Client: The target is a DUF4440 domain-containing protein from Actinomycetes: MVGMFTGTIRPDETRTAELTGNSLEEIHAAAIAQLPAGFELVSAPVQMIKGSTALTATATFRRVDGIRQIEADDRAALFAKVPQGWQLLEVRSA

The starting antibody Fv, numbered sequentially along each chain, is: VH: QVQLKESGPDLVQPSQTLSLTCTVSGFSVTDYYIHWVRQPPGKGLEWVGTLFLDGDARYNSALKSRLSISRDTSKNQVFLKLSSLETEDTAMYYCTRSDPNRYPTMAMDYWGQGTSVTVSS VL: DIQMTQTTSSLSASLGDRVTFSCRASQDISKFLNWYQQKPDGTVKLLIFYTNRLQSGVPSRFSGSGSGTDYSLTIANLEQEDFATYFCQQESRFPFTFGSGTKLEIK

This is the structural model for those sequences.
Amino acid sequence: MVGMFTGTIRPDETRTAELTGNSLEEIHAAAIAQLPAGFELVSAPVQMIKGSTALTATATFRRVDGIRQIEADDRAALFAKVPQGWQLLEVRSA
Amino acid sequence: QVQLKESGPDLVQPSQTLSLTCTVSGFSVTDYYIHWVRQPPGKGLEWVGTLFLDGDARYNSALKSRLSISRDTSKNQVFLKLSSLETEDTAMYYCTRSDPNRYPTMAMDYWGQGTSVTVSS
Amino acid sequence: DIQMTQTTSSLSASLGDRVTFSCRASQDISKFLNWYQQKPDGTVKLLIFYTNRLQSGVPSRFSGSGSGTDYSLTIANLEQEDFATYFCQQESRFPFTFGSGTKLEIK
């Protein structure tokens, strides 16, 4: 079976974690300790805790594994095959 | 198109309060960390303080008792106030920004041109 | 507070040379080290962040390295625009602190 177009898809999944620490170094270490398998750390904006010099951050992790291939006869048909909650990373034609 | 511009008086007297304004364009002050950094004549750079996304500020402990950093989000402006001025506060004052989403750093990616402040009787 | 030391206040070099700037922290800063360039007119520009990551728009002849307390910035194939003052800055812990700077001069 040969398709005219091939799409590379991946789950469009993020997770978050709440972090605390007294320095950027501590926030970074806490983020790495909570990094789930198959995810990458995208961001961890820091804020001060009210009335304190301590920091809080919300880390955002995004899935980078789970890649699959789909095929279709034209570009519109390919886009229609992308499941809800997945993202289309790349389209190739033969 | 990202710009920060400092403004305020260039000459002030000891014991007075310095008031500086950083006017930004090309981004919202609510989306980036804003820092104040100063440089005494012929010397290195000194971090003054950081305004976080929610409007809370952290200050260099050497200046904390005299220092206030605030913002007006509707005008896209950040303010520095430094009270009880001393001649040692003479410096070039810069406002800078850093991207909260550039993991893992708060590196200051855009700087204003600076404004020169002289504290002299 | 973490003290940042740039022991060399000035360096002389020629166009096309390779130069290395040194920066030492008073304690381990775990690669939380940035490099800035200040031109004679006072304009400041980020070059390198997190030890060795190149800021967008900065030429690849700039590179950074280091770990722990010892860090360096290297410029290969010096060009006219590179003659400026270079500052390191730690962000591992507040207060953020800068080195005293190293001025790069022609010849």

Consultant: All structures and binding effects here are model predictions, so experiments might show something different.

Client: What does HC Y33->E + HC R58->Y do?

Consultant: It is predicted to diminish binding sharply. In the parent, heavy-chain Y33 in CDR-H1 rests against target V46 and hydrogen-bonds to its backbone. HC R58 in CDR-H2 lies against target M48 and T53, bonding to the T53 backbone. The variant has no reliable pose, and either mutation could be responsible.

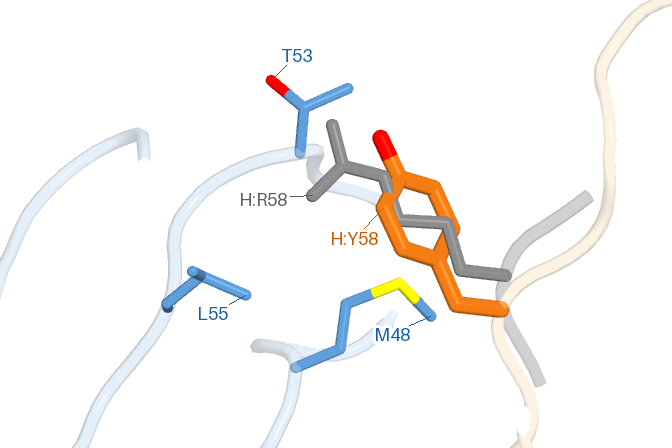
HC R58->Y near target M48, T53 and L55, with the old side chain gray, the new one orange and target residues blue. Each close-up shows one of several predicted models, with close polar atoms joined by dashes; the discussion ignores those that don't recur across predictions.

Client: How about HC N101->R + HC P104->L in CDR-H3?

Consultant: This variant underperforms in silico. HC N101 only grazes target V42, S43 and P45, and HC P104 grazes target H28, so those contacts explain little. Added bulk or the loss of proline's rigidity may disturb the loop, but the new pose is too uncertain to tell.

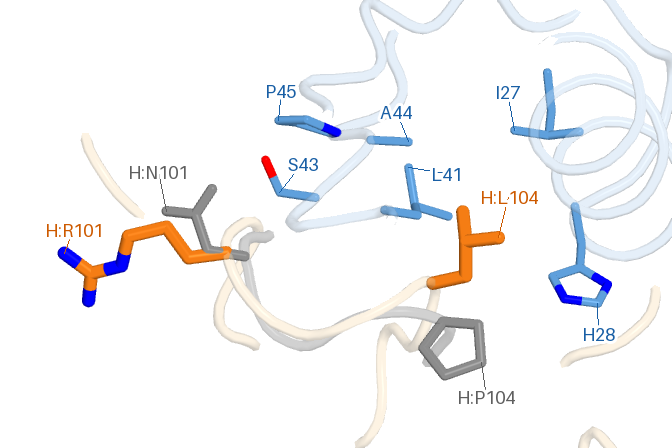
HC N101->R + HC P104->L near target H28, S43 and P45.

Client: And HC P100->W + HC Y103->F, in the same loop?

Consultant: Predicted binding is essentially unchanged. HC W100 meets target P45 as the proline does. HC F103 gives up the tyrosine's hydrogen bond to target H28 but still touches H28 and L41, adding I27, A31 and A44. Nonpolar contact may make up for the bond. The parent stays.

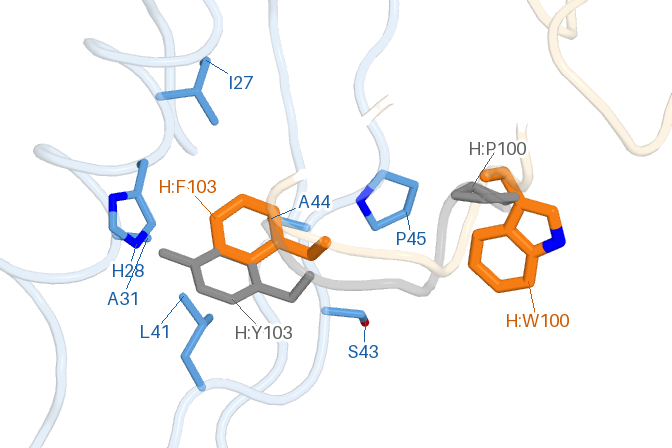
HC P100->W + HC Y103->F near target H28, L41 and P45.

Client: What happens with LC Y50->T?

Consultant: The mutation is predicted to diminish binding. Light-chain Y50 in CDR-L2 only brushes target H28, and the variant's pose is unresolved. The ring might support neighboring binder loops, but its target contact alone doesn't explain the drop.

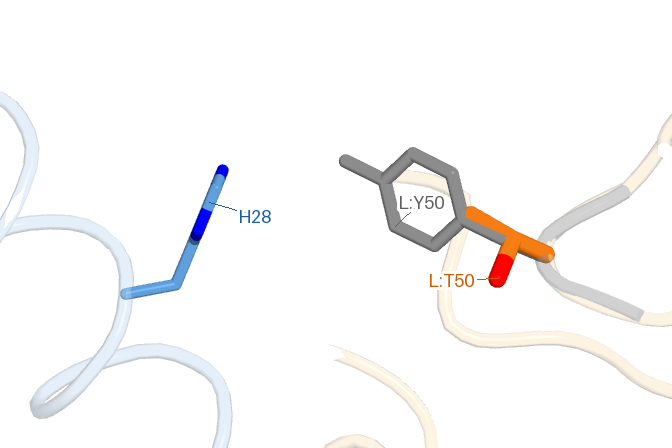
LC Y50->T near target H28.

Client: How does HC R58->N + LC S30->N fare?

Consultant: It underperforms badly in silico. Asparagine is shorter than HC R58 and may not reach target T53. In CDR-L1, it is larger than LC S30, which hydrogen-bonds to target E25. With no dependable pose, the two effects can't be separated.

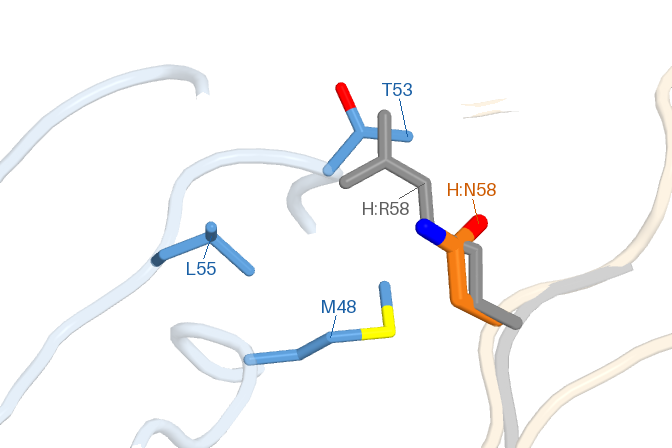
HC R58->N near target M48, T53 and L55.

Client: What about HC Y33->D + HC D54->Y?

Consultant: Binding is predicted to diminish greatly, and the pose becomes uncertain. The pair removes the HC Y33 ring from target V46 and adds bulk in CDR-H2, where HC D54 touches target Q47 and bonds to it through its own backbone. Either could disrupt the fit along this target strand.

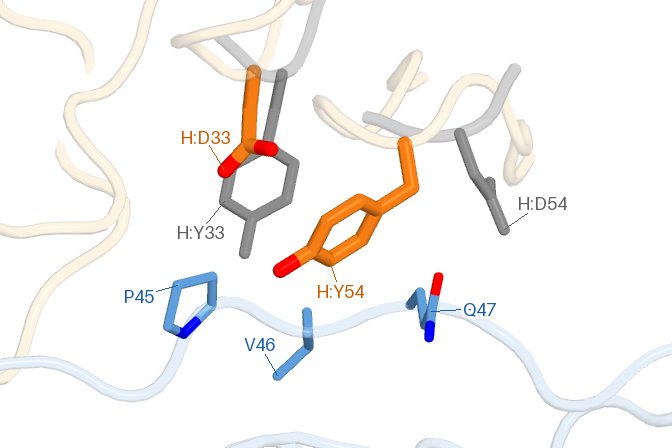
HC Y33->D + HC D54->Y near target P45, V46 and Q47.

Client: And LC R93->K + LC F94->I in CDR-L3?

Consultant: These underperform by a wide margin in silico. LC R93 touches target S23 and forms a salt bridge with E25, while LC F94 sits against target L55. The mutations preserve charge and hydrophobicity, so shape may matter, though there is no trustworthy pose to check.

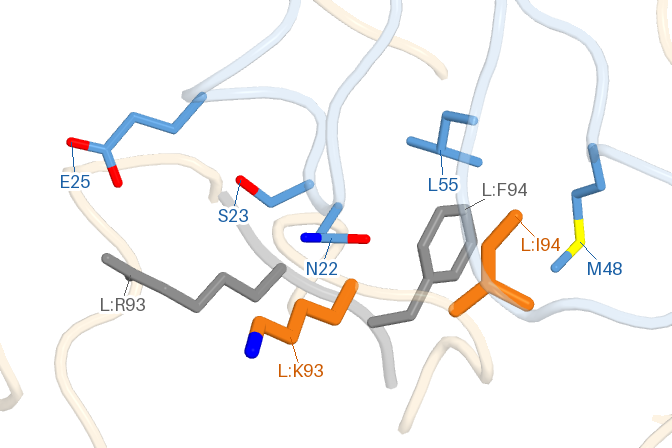
LC R93->K + LC F94->I near target S23, E25 and L55.

Client: What does LC R93->E do alone?

Consultant: It performs about like the parent in silico and isn't adopted. The salt bridge to target E25 disappears, leaving a faint contact with S23. That bridge seems dispensable, which casts suspicion on LC F94->I in the previous variant without proving it responsible.

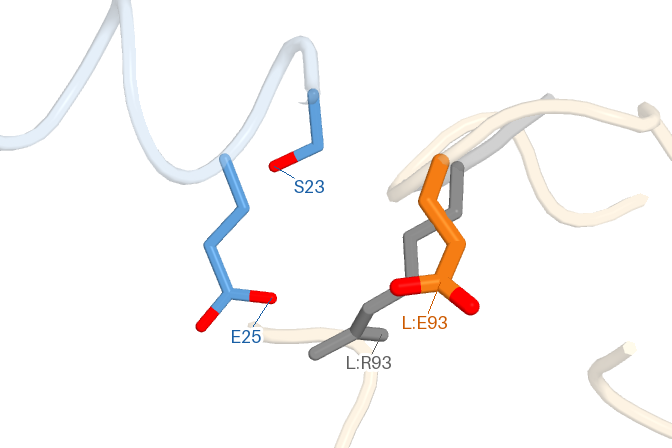
LC R93->E near target S23 and E25.

Client: And HC Y33->D alone?

Consultant: A steep fall in binding is predicted, with no reliable pose, so this mutation is damaging even without HC D54->Y. Tyrosine offers target V46 both a ring for its side chain and a hydrogen bond for its backbone. A short, charged aspartate probably supplies neither.

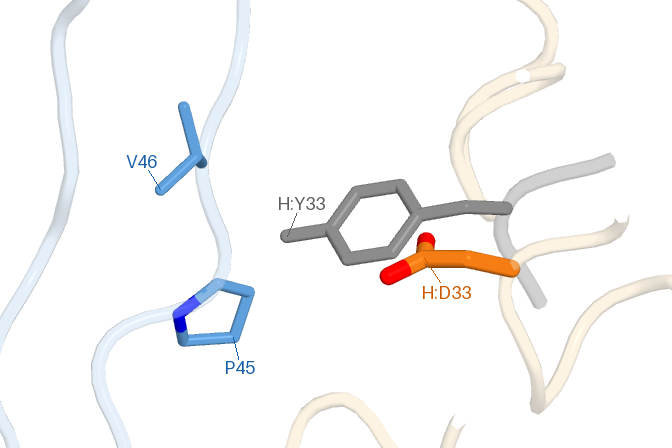
HC Y33->D near target P45 and V46.

Client: How about LC S92->R + LC F94->Y?

Consultant: The variant strongly underperforms in silico and can't be placed with confidence. LC S92 makes backbone-to-backbone hydrogen bonds with target L24 and E25, plus a further bond to E25. Arginine may crowd that close approach, or the added hydroxyl at LC 94 may sit poorly beside target L55.

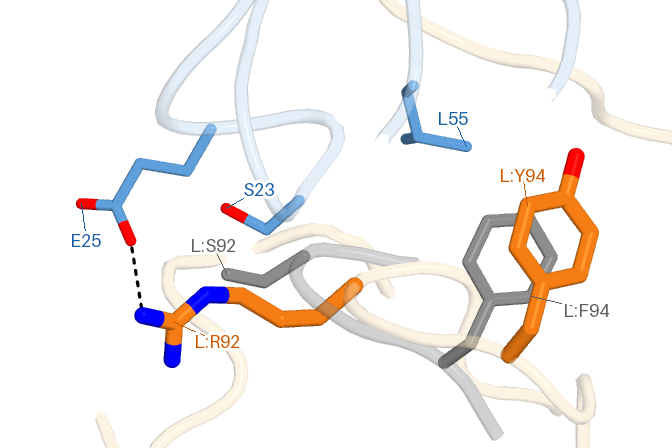
LC S92->R + LC F94->Y near target S23, E25 and L55.

Client: What comes of HC D54->N?

Consultant: It is predicted to boost binding and becomes the parent. HC N54 loses the backbone bond to target Q47 and only skims Q47 and M48. Meanwhile, HC D56 takes over contact with target M48 from HC R58, and LC Y50 gains a hydrogen bond to target H28. Removing a negative charge near HC D56 may let the loop settle differently, though the local contacts don't explain the gain.

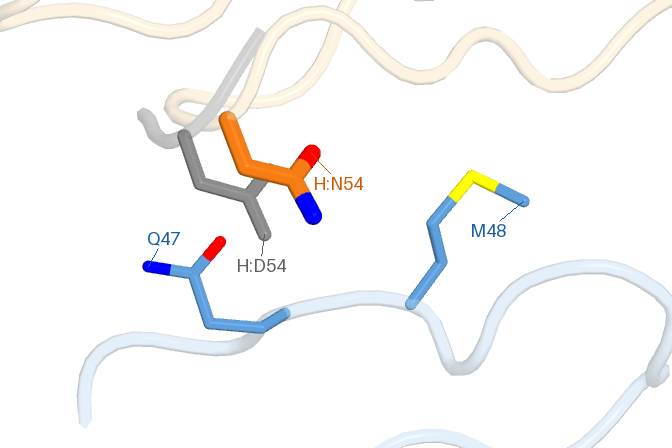
HC D54->N near target Q47 and M48.

Client: And LC F32->Y + LC S92->T?

Consultant: The pair underperforms the new parent in silico. LC T92 keeps the serine's hydrogen bonds. In CDR-L1, LC Y32 still touches target E25 and H28 but loses L24. LC Y50 also loses its bond to target H28, while the HC L53 backbone gains one to target Q47. Poorer nonpolar cover of L24 is a plausible cause, but neither mutation is isolated.

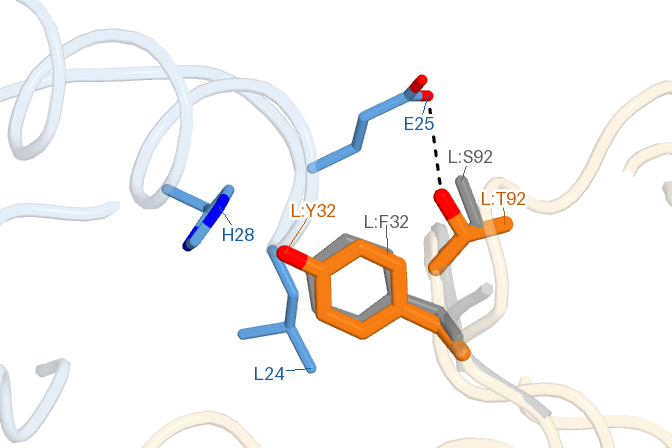
LC F32->Y + LC S92->T near target L24, E25 and H28.

Client: What about LC S92->H?

Consultant: Histidine here is predicted to diminish binding severely, leaving no credible pose. As may be true of arginine, it is probably too bulky where the binder's backbone meets target L24 and E25 at the start of a helix.

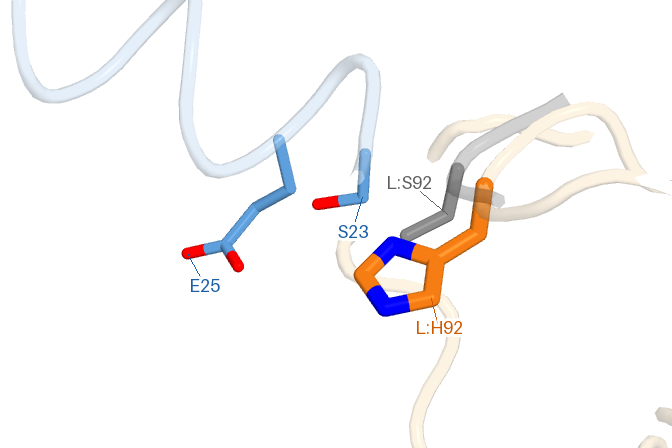
LC S92->H near target S23 and E25.

Client: How does HC N101->D + HC Y103->I do?

Consultant: It outperforms the parent in silico and is carried forward. HC D101 turns a glancing contact into a hydrogen bond with target S43. HC I103 leaves target H28, keeps L41, S43 and A44, and adds V42, so a branched nonpolar side chain may suit this strand. Elsewhere, HC M106 reaches target V46, while HC R58 and LC Y50 lose their bonds to target T53 and H28, respectively. Neither mutation can take sole credit.

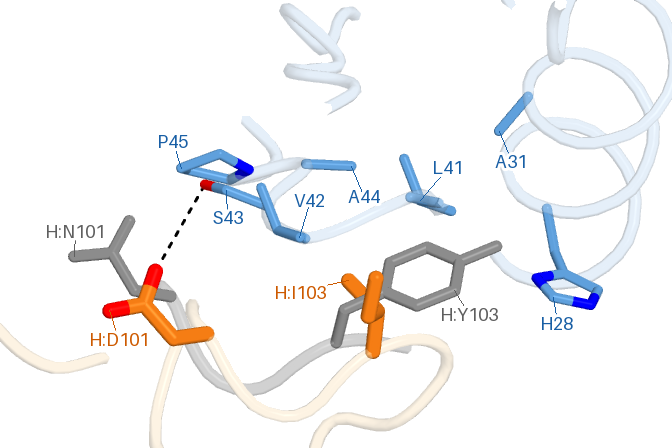
HC N101->D + HC Y103->I near target H28, L41, V42 and S43.

Client: And HC D101->N + LC E91->F?

Consultant: Together they are predicted to boost binding, and the variant becomes the parent. The restored HC N101 touches target S43 without the hydrogen bond, so that bond seems inessential. LC F91 in CDR-L3, like the glutamate, hardly meets target L24, and HC T105 replaces HC M106 against target V46. Removing charge near a nonpolar surface might help, but the contacts offer no clear explanation.

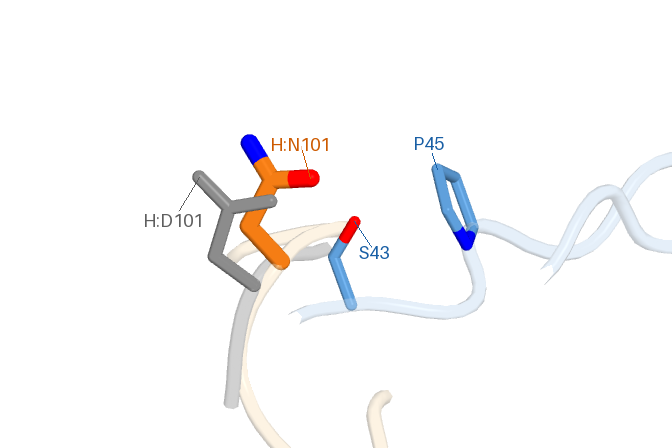
HC D101->N near target S43 and P45.

Client: What does HC Y33->R + LC S30->A do?

Consultant: It underperforms heavily in silico, with an unresolved pose. Arginine replaces the ring beside target V46 with a flexible, charged side chain, and alanine lacks the LC S30 hydroxyl that bonds to target E25. Either loss could contribute.

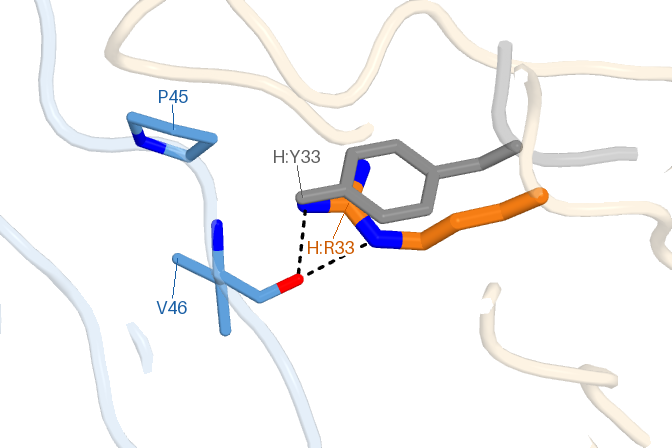
HC Y33->R near target P45 and V46.

Client: Which design comes out best overall?

Consultant: The one carrying HC D54->N + HC Y103->I + LC E91->F. It far outperforms the starting design in silico, and its interface is modelled with confidence: VH: QVQLKESGPDLVQPSQTLSLTCTVSGFSVTDYYIHWVRQPPGKGLEWVGTLFLNGDARYNSALKSRLSISRDTSKNQVFLKLSSLETEDTAMYYCTRSDPNRIPTMAMDYWGQGTSVTVSS VL: DIQMTQTTSSLSASLGDRVTFSCRASQDISKFLNWYQQKPDGTVKLLIFYTNRLQSGVPSRFSGSGSGTDYSLTIANLEQEDFATYFCQQFSRFPFTFGSGTKLEIK

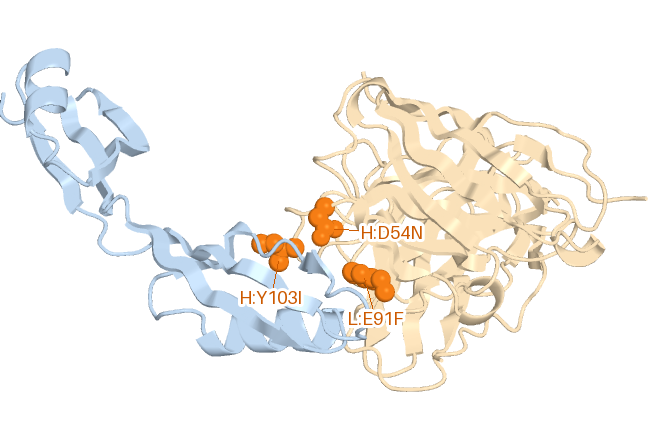
The final complex, with the target pale blue, the binder pale orange and side chains that differ from the start as orange spheres.

Client: So what does this target want from a binder?

Consultant: The predictions favor a close fit to two patches. Along the target's strands, they favor HC Y33 against V46, aromatic HC F52 across V46 to M48, and nonpolar HC I103 against L41 to S43. Long HC R58 reaches the backbone of target S52 and A54 in the final design, though its replacements appear only in pairs. Neutral asparagine is preferred to aspartate at HC 54.

At the target's helix, they favor small LC S92 bonding to L24 and E25, LC S30 bonding to E25, and nonpolar cover of L24 by LC F32, LC F96 and HC M106. They also favor keeping LC Y50, and LC F94 against target L55, while the LC R93 salt bridge looks optional.

The clearest things to avoid are a charged residue at HC 33, bulk at LC 92 and trimming LC Y50 to threonine. Fit appears to matter more than extra polar contacts, since each predicted improvement gives up a hydrogen bond somewhere.